Target, aminopyrimidine aminohydrolase: MSFSADLGAKHKDLFESFWAHPFLRGLHDGTLPRECVIHYVGQDHQYLNAFIRCYGLGVARSPDRRWMAWFNEQIRFLLEDEQHPHHVMCEAVGISYDDVRQEDLVPSAQAYVNHMELCARDSLPVLMAGLLPCPWTYIWACTRAMSEDPPANDNPFHGWWAFYATDEVQNLLAEFQRGVDELAERASPSERDRMARAFERSCHHEVRFWEMAWSLESWTPPRGKTMIGTAH

Starting nanobody, numbered sequentially along the chain: EVKLVESGGGLVQPGGSLRLSCAASGSLLLLFITGWYRQTPGKQRDLVADILSGGRTNYGDSVKGRFTISRDNTKNTVYLQMNSLKPEDTAVYYCYGQGWFGEEYWGQGTQVTVSS

A model of the two together, with the target as the first chain:
Amino acid sequence: MSFSADLGAKHKDLFESFWAHPFLRGLHDGTLPRECVIHYVGQDHQYLNAFIRCYGLGVARSPDRRWMAWFNEQIRFLLEDEQHPHHVMCEAVGISYDDVRQEDLVPSAQAYVNHMELCARDSLPVLMAGLLPCPWTYIWACTRAMSEDPPANDNPFHGWWAFYATDEVQNLLAEFQRGVDELAERASPSERDRMARAFERSCHHEVRFWEMAWSLESWTPPRGKTMIGTAH
Amino acid sequence: EVKLVESGGGLVQPGGSLRLSCAASGSLLLLFITGWYRQTPGKQRDLVADILSGGRTNYGDSVKGRFTISRDNTKNTVYLQMNSLKPEDTAVYYCYGQGWFGEEYWGQGTQVTVSS
């Protein structure tokens, strides 16, 4: 089993938690509340800006032009193609994507960005391993749904599911996994351990990102709670 | 659980063609990688060709330009078109699948014999 496949197998429970999360179920059933969509799109826009910057650091750490070209193509994809799912979600709830793009990151989204930035400061292998769960969870979930239990054709979120199930994104994921495997083969045992921890942490962050959007997380502590959990 | 069943093997003359088929018992989309390996007695299985769920292909050096792999997700079937067959292509051909989390599936194998 390849290094990346072993990481996926070890954390399959987190992938299943991602799949089962009420936010993603609401996307599948067409029942996702408008305010959850708005919160998600605003946070995801800023999260993807940070993801693009991490790819830029990947260019700077690349050992040759083959890797530089690969990172450049990923940057192009995020800048040009990845806007489509956001437009689909915004149209589904009757808003313009331009109206939601300016939100500051909330605690869970900020934590994920900080994690990616720490991975980028570690090494190229650790950065790649930390970035891998994001496309993997989305592409796996959407390909699974489109093959086994597709959202209804009249579901306003149908286009979101279809985008992450295309041949193009599946090929992108496979290239990403092969890149991680190539780097892991040359990495020290210590670096492979850090790669594995970075991957695991990002899997947790993917699930938390859904929860952030579902619960409408903000910097303000929950109001109305007087129990010990509201101390800050 | 995915089960893989090969068909289309047999005896063919040098220079001839065969088309191998591999039917998956579940959705082929449960398999991120599908392909073909071949084995001669006393040797390890060698990659012949694989195809990703998104359609990108990879070939072993000895078969490039002669063999073509394809997959039809609607029929849950992977194909290997083998042209310009040589005696060296004589082997048991195994259908192979790898799930999204590295799960491995193997078919029973089908014999291909290239001989006059």
């Amino acid at each position: 089993m390849s290094f990346s496949a072993d990481l996926g197998a070890k954390h399959k429970d987190l992938f299943e938690s991602f799949w089962a999360h009420p936010f993603l179920r609401g996307l599948h059933d067409g029942t996702l509340p408008r305010e959850c969509v708005i919160h998600y799109v605003g946070q995801d826009h800023q999260y993807l800006n940070a993801f693009i910057r991490c790819y830029g650091l990947g260019v700077a750490r690349s050992p040759d032009r083959r890797w530089m070209a690969w990172f450049n193509e990923q940057i192009r994809f995020l800048l040009e193609d990845e806007q489509h799912p956001h437009h689909v979600m915004c149209e589904a709830v009757g808003i313009s994507y331009d109206d939601v793009r300016q939100e500051d990151l909330v605690p869970s989204a900020q934590a994920y960005v900080n994690h990616m930035e720490l991975c980028a400061r570690d090494s190229l292998p650790v950065l790649m391993a930390g970035l891998l769960p994001c496309p993997w969870t989305y592409i796996w979930a959407c390909t699974r749904a489109m093959s086994e239990d597709p959202p209804a054709n009249d579901n306003p979120f149908h286009g979101w599911w279809a985008f992450y199930a295309t041949d193009e994104v599946q090929n992108l994921l496979a290239e990403f996994q092969r890149g991680v495997d190539e780097l892991a083969e040359r990495a020290s045992p210590s670096e492979r351990d850090r790669m594995a921890r970075a991957f695991e942490r990002s899997c947790h962050h993917e699930v938390r990102f859904w929860e952030m959007a579902w619960s409408l997380e903000s910097w303000t502590p929950p109001r109305g709670k007087t129990m010990i959990g509201t101390a800050h | 659980e995915v089960k893989l069943v090969e068909s289309g093997g047999g005896l063919v003359q040098p220079g001839g063609s065969l088309r191998l088929s591999c039917a998956a018992s579940g959705s082929l989309l449960l398999l991120f990688i599908t392909g073909w390996y071949r084995q001669t007695p006393g040797k390890q299985r060698d990659l012949v060709a694989d195809i990703l769920s998104g359609g990108r292909t990879n070939y072993g050096d000895s078969v490039k330009g002669r063999f073509t792999i394809s997959r039809d997700n609607t029929k849950n079937t992977v194909y290997l078109q083998m042209n310009s067959l040589k005696p060296e292509d004589t082997a048991v051909y195994y259908c192979y699948g790898q799930g999204w989390f590295g799960e491995e599936y193997w078919g029973q194998g089908t014999q291909v014999t290239v001989s006059s």

All the structures and binding outcomes here come from computational prediction, not from measurement.

The first mutant is I33D/W100S. The nanobody's I33, in CDR1, has no consistent target contact, while W100, in CDR3, lies against target I139, W140, T143 and L173. Relative to the starting design, our incumbent, the pair sharply reduces predicted binding. The model cannot place the mutant reliably. Stripping a large ring from a hydrophobic patch is an obvious suspect, but the new charge at 33 could also hurt.

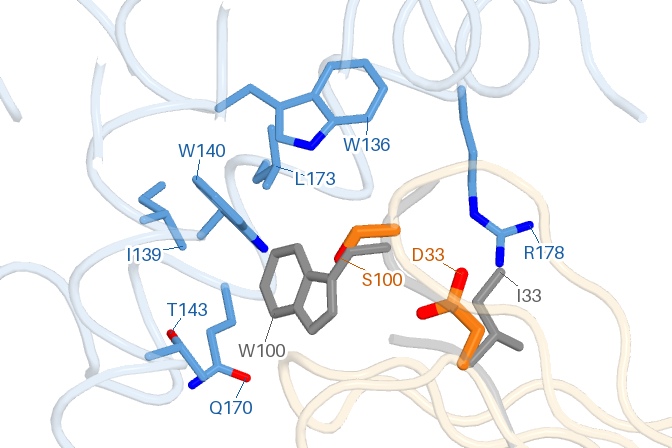
I33D/W100S overlaid on the earlier pose near target I139, W140, T143 and L173, with old side chains gray, new ones orange and target residues blue. In every panel, a dashed line is a polar contact in that particular model; the description keeps to bonds found in a majority of the models.

G102Y changes a CDR3 glycine that just grazes target M1 and A5. The model expects binding to fall steeply, and it finds no convincing arrangement for the complex. There may be no room for a ring so close to the target's N-terminus, or the loop may need glycine's backbone freedom.

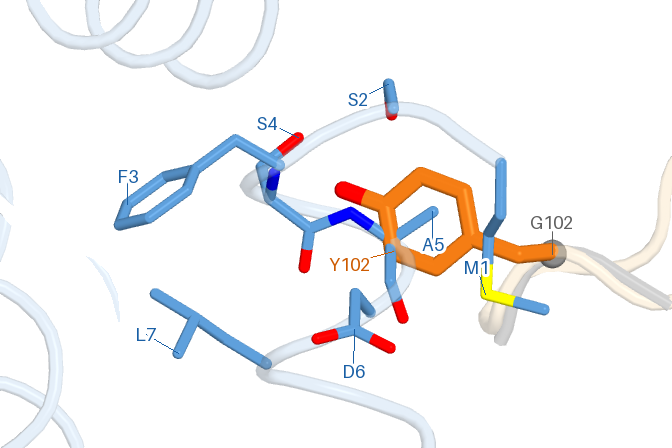
G102Y overlaid on the earlier pose, beside target M1 to L7.

S27W replaces a CDR1 serine that brushes target S147. From what the model says, it likely diminishes binding. The tryptophan reaches target E148, and the nanobody's L30 picks up R144 and E148. However, its F32 loses target L173, its L52 loses A174, and its R56 ends up near the like-charged R178. The new contacts seem to pull the nanobody away from more useful ones.

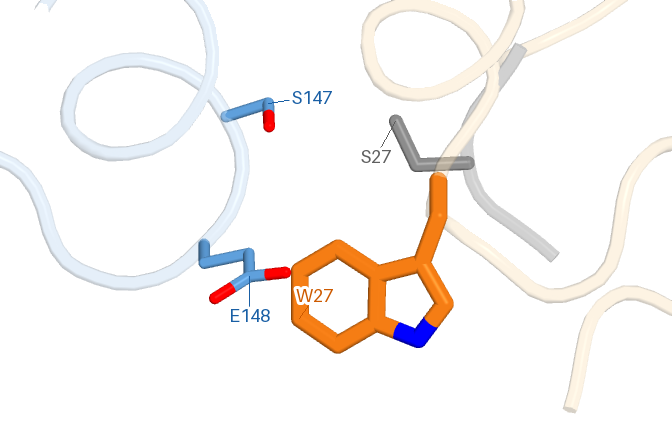
S27W with target S147 and E148.

G102D puts an acid at the glycine that skims target M1 and A5. The result is a large predicted loss of affinity, with no dependable binding geometry. Aspartate is much smaller than tyrosine, so the trouble probably goes beyond the bulk of a ring.

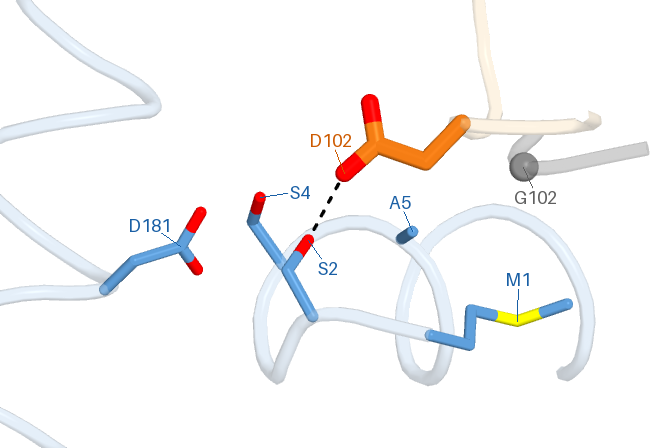
G102D with target M1, S2, S4, A5 and D181.

G54Q alters a CDR2 glycine whose backbone hydrogen-bonds to target Q170 and N171. With this mutation the modelled complex weakens, and its orientation becomes uncertain. Glycine allows turn conformations that other residues find costly, so a side chain may disturb the backbone that makes those bonds.

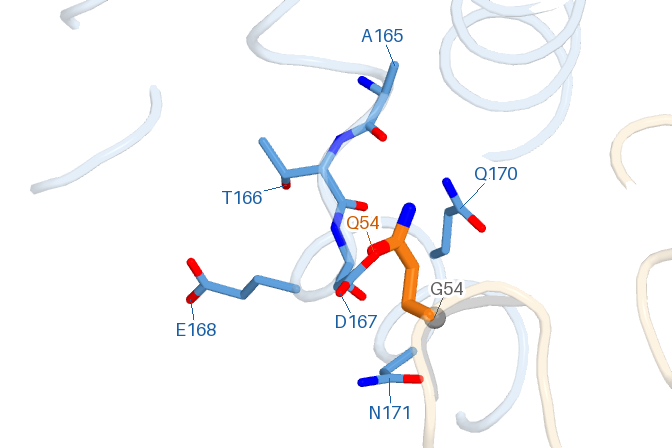
G54Q overlaid on the earlier pose, near target D167, Q170 and N171.

L29Y/G102Y changes a CDR1 leucine resting on target S147 together with the glycine beside M1 and A5. Its effect on predicted binding is a large reduction, and no clear docking emerges. G102Y alone does the same, so we learn only that L29Y does not rescue it.

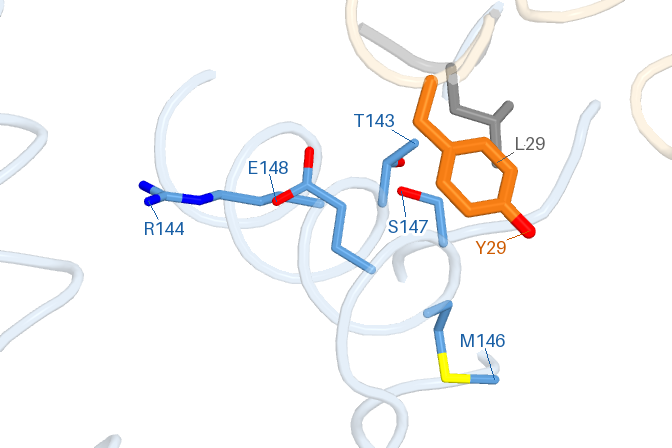
L29Y, from L29Y/G102Y, overlaid on the earlier pose near target S147 and E148.

L52I swaps the CDR2 leucine sitting against target A174 for its isomer. The model expects binding to rise, and this mutant becomes the incumbent. Isoleucine touches the same alanine, so the contacts don't explain the gain. Branching nearer the backbone might steady the loop or fit the helix surface more snugly.

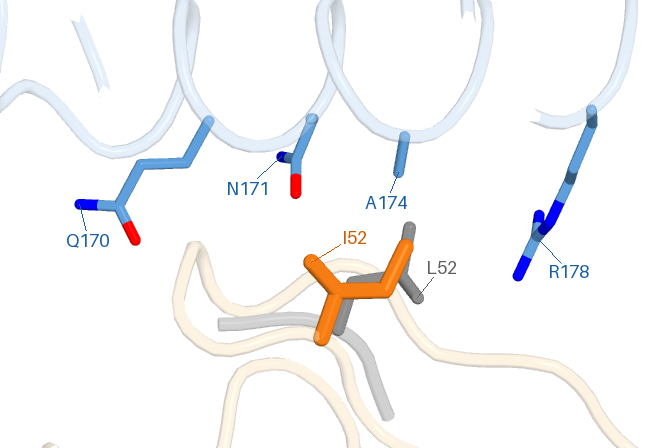
L52I with target Q170, N171, A174 and R178.

F32Q/F101S, built on L52I, replaces two aromatics. In the incumbent, F32 of CDR1 covers target L173 and A174, and F101 of CDR3 lies across G8, A9, K12, F15 and W140. Going by the model, the pair likely diminishes binding a great deal. The nanobody has no well-defined position afterwards. Making two nonpolar contact residues polar could account for that, though their shares can't be separated.

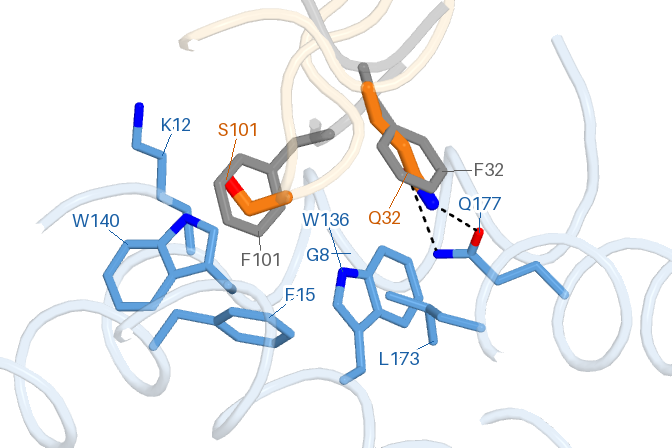
F32Q/F101S with target K12, F15, W140, L173 and Q177.

G54R/G102N changes both the glycine whose backbone now bonds to target Q170 and the one lightly touching M1 and A5. It gives a large drop in predicted affinity and no trustworthy complex. Both positions have already suffered from gaining a side chain, so either could contribute.

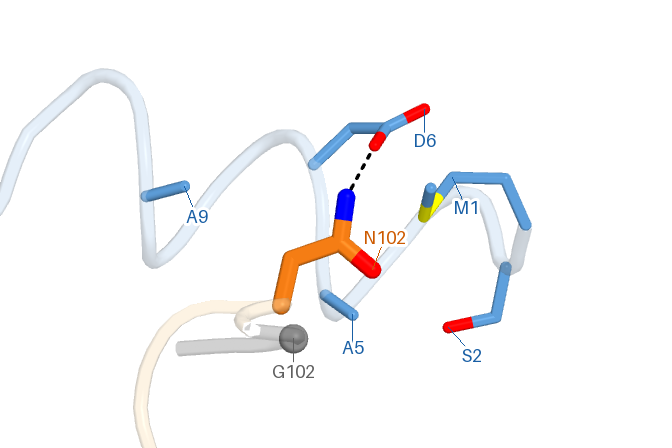
G102N, from G54R/G102N, with target M1, S2, A5, D6 and A9.

F32L/R56P shrinks the ring over target L173 and A174 and replaces a CDR2 arginine. That arginine leans on target N171 and E175, hydrogen-bonding to the former through its backbone and forming a salt bridge with the latter. Owing to the pair, the predicted complex weakens. L32 only grazes target Q177, and P56 keeps just a packing contact with N171, as proline has neither a charge nor a backbone NH. The nanobody's W100 gains contact with target Q170, apparently too little to offset the combined losses.

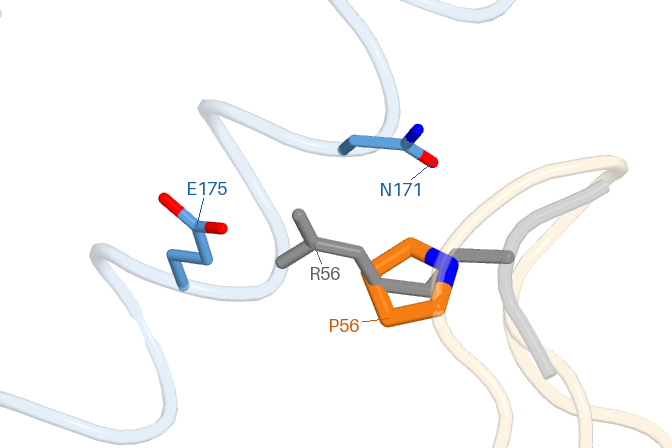
R56P, from F32L/R56P, with target N171 and E175.

G54T places a small, branched residue where the backbone bonds to target Q170. Compared with the incumbent, it greatly reduces predicted binding, and the model settles on no particular placement. Threonine is poorly suited to many glycine turns, which fits a backbone explanation.

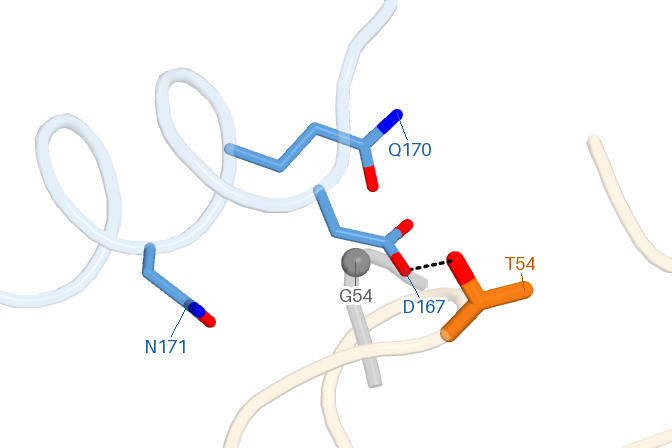
G54T with target D167, Q170 and N171.

G54H tries an imidazole ring at that same Q170-bonded glycine. The model expects binding to fall a long way, again without a reliable geometry. Side chains of quite different shapes now lose ground here, suggesting that glycine itself matters.

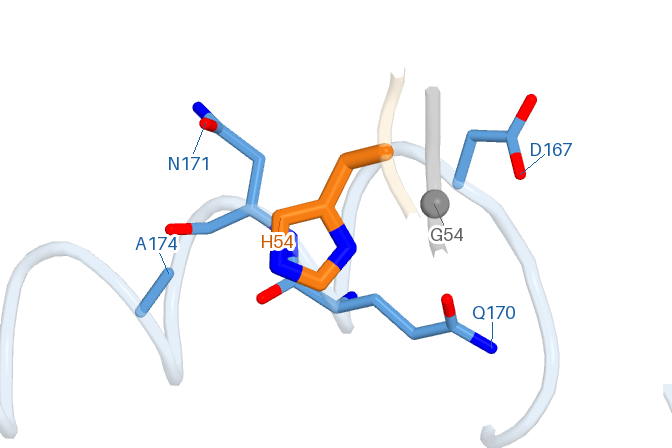
G54H with target D167, Q170, N171 and A174.

G54R takes the arginine by itself, again replacing the glycine bonded to target Q170. The model indicates that it likely diminishes binding, though less than G54R/G102N does. The bond to Q170 disappears, and the arginine makes only glancing contact with target D167. Even a nearby opposite charge seems a poor trade for the backbone interaction. The comparison also suggests that G102N adds harm of its own.

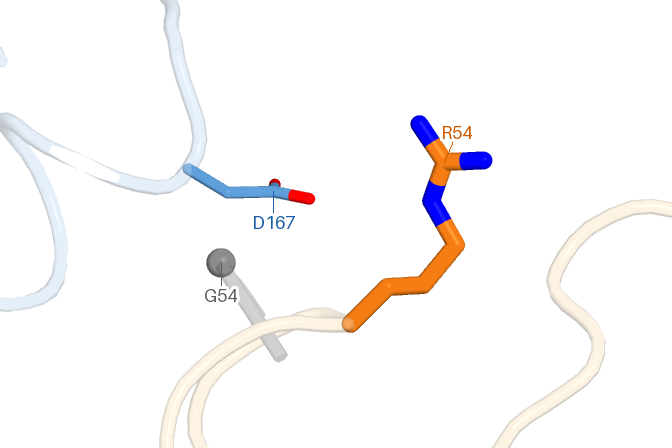
G54R near target D167, with the old binder overlaid on the new pose.

L30I changes a CDR1 leucine that only skims target E148. Predicted affinity comes out about level, and the incumbent stays. Isoleucine has no lasting target contact, so this edge of the interface probably contributes little.

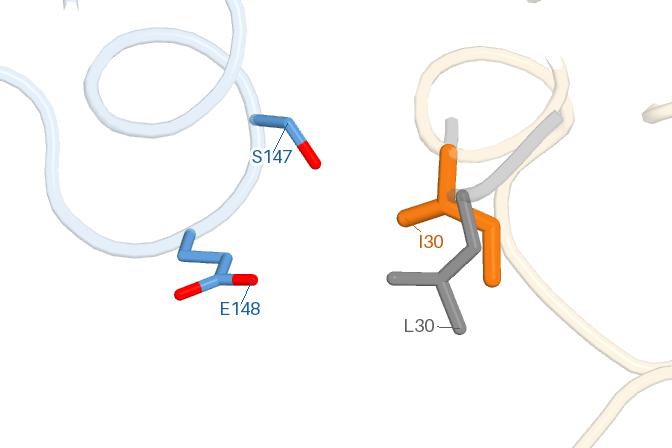
L30I with target S147 and E148.

F32Y adds a hydroxyl to the ring lying on target L173 and A174. As a result, the computed complex weakens. Tyrosine keeps that packing, adds contact and a hydrogen bond with target Q177, and also bonds to the backbone of Q170 and A174. The contacts alone would suggest a gain. Perhaps the new bonds fail to repay the cost of taking the hydroxyl out of water.

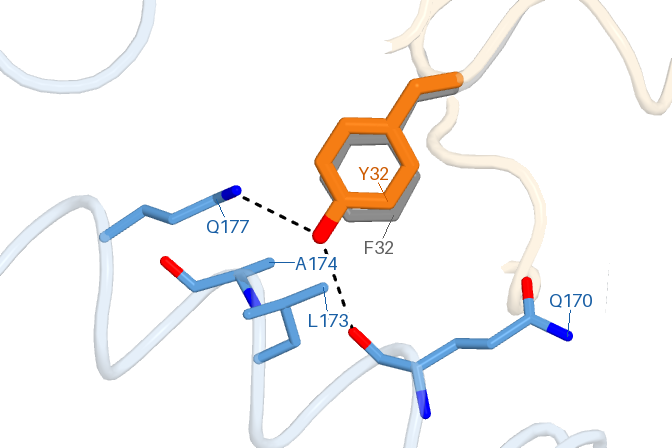
F32Y with target Q170, L173, A174 and Q177.

F101H replaces the ring spanning target G8, A9, K12, F15 and W140 with a smaller, more polar one. The effect on predicted binding is a severe reduction, with no credible docked structure. A polar side chain may be unwelcome beside the target's aromatics, which would also fit F32Q/F101S.

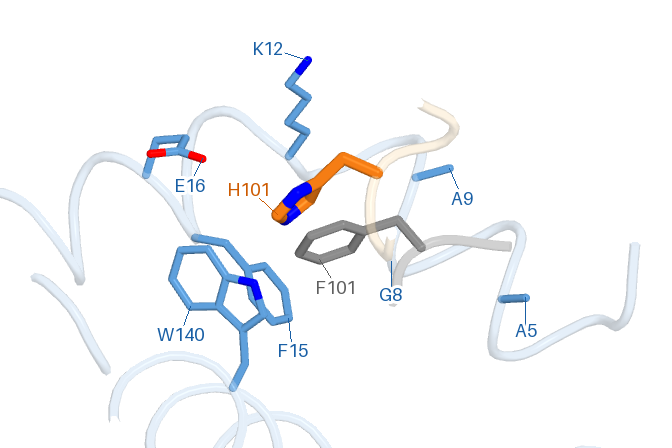
F101H with target G8, A9, K12, F15 and W140.

I52P/F101A changes the isoleucine against target A174 and the phenylalanine over G8, A9, K12, F15 and W140. The model expects binding to rise substantially, making this the new incumbent. P52 still meets target A174. A101 keeps K12 and F15 and forms a backbone-to-backbone hydrogen bond with A9. Elsewhere, the nanobody's F32 gains target Q170, its G55 backbone bonds to N171, and its N58 reaches R178, while L29 leaves S147 and W100 leaves W140. Proline may preorganize CDR2, and alanine may let CDR3 sit closer while staying nonpolar. Neither mutation is tested alone, so the credit belongs to the pair.

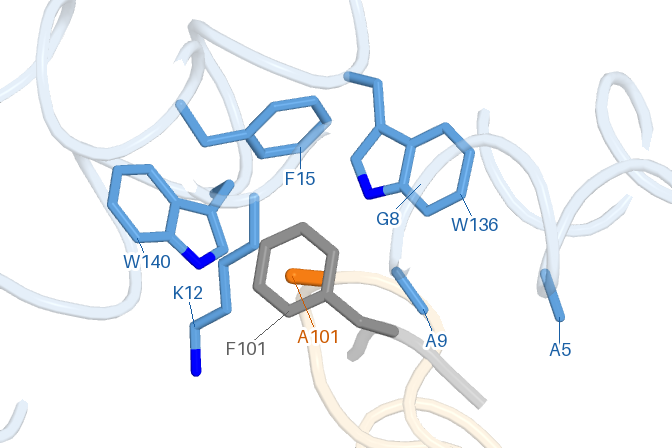
F101A, from I52P/F101A, with target A9, K12, F15 and W140.

That mutant is the best design overall. It differs from the start by L52P/F101A, has a confidently modelled interface, and is predicted to bind far better.

Its sequence: EVKLVESGGGLVQPGGSLRLSCAASGSLLLLFITGWYRQTPGKQRDLVADIPSGGRTNYGDSVKGRFTISRDNTKNTVYLQMNSLKPEDTAVYYCYGQGWAGEEYWGQGTQVTVSS

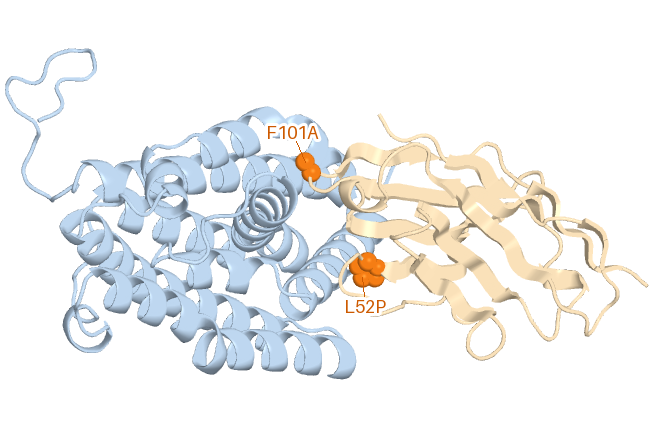
The final complex, with the target pale blue, the nanobody pale orange and the changed side chains at 52 and 101 as orange spheres.

For this target, the predictions favor a close fit to two mostly helical surfaces. Along target Q170 to R178, they favor nonpolar packing from phenylalanine at nanobody position 32 and a compact residue at 52, with proline in the best design. The nanobody's S53 and the backbone of G54, G55 and R56 supply hydrogen bonds to target Q170 and N171. Its R56 and D50 pair with target E175 and R178, although neither salt bridge is tested in isolation.

Near the target's N-terminus, the favored CDR3 has a nonpolar residue at 101 against K12 and F15, and alanine suffices when accompanied by P52. The nanobody's E103 forms a salt bridge with target K12, while Q98 and E104 meet A5. Between the two surfaces, W100 lies against target T143 and Q170 and looks worth keeping, though it is only ever changed as part of a pair.

The predictions argue against replacing the nanobody's glycines at 54 and 102, putting polar side chains at 32 or 101, or adding bulk at 27 to reach target E148. Extra contacts, including hydrogen bonds, do not by themselves improve predicted binding.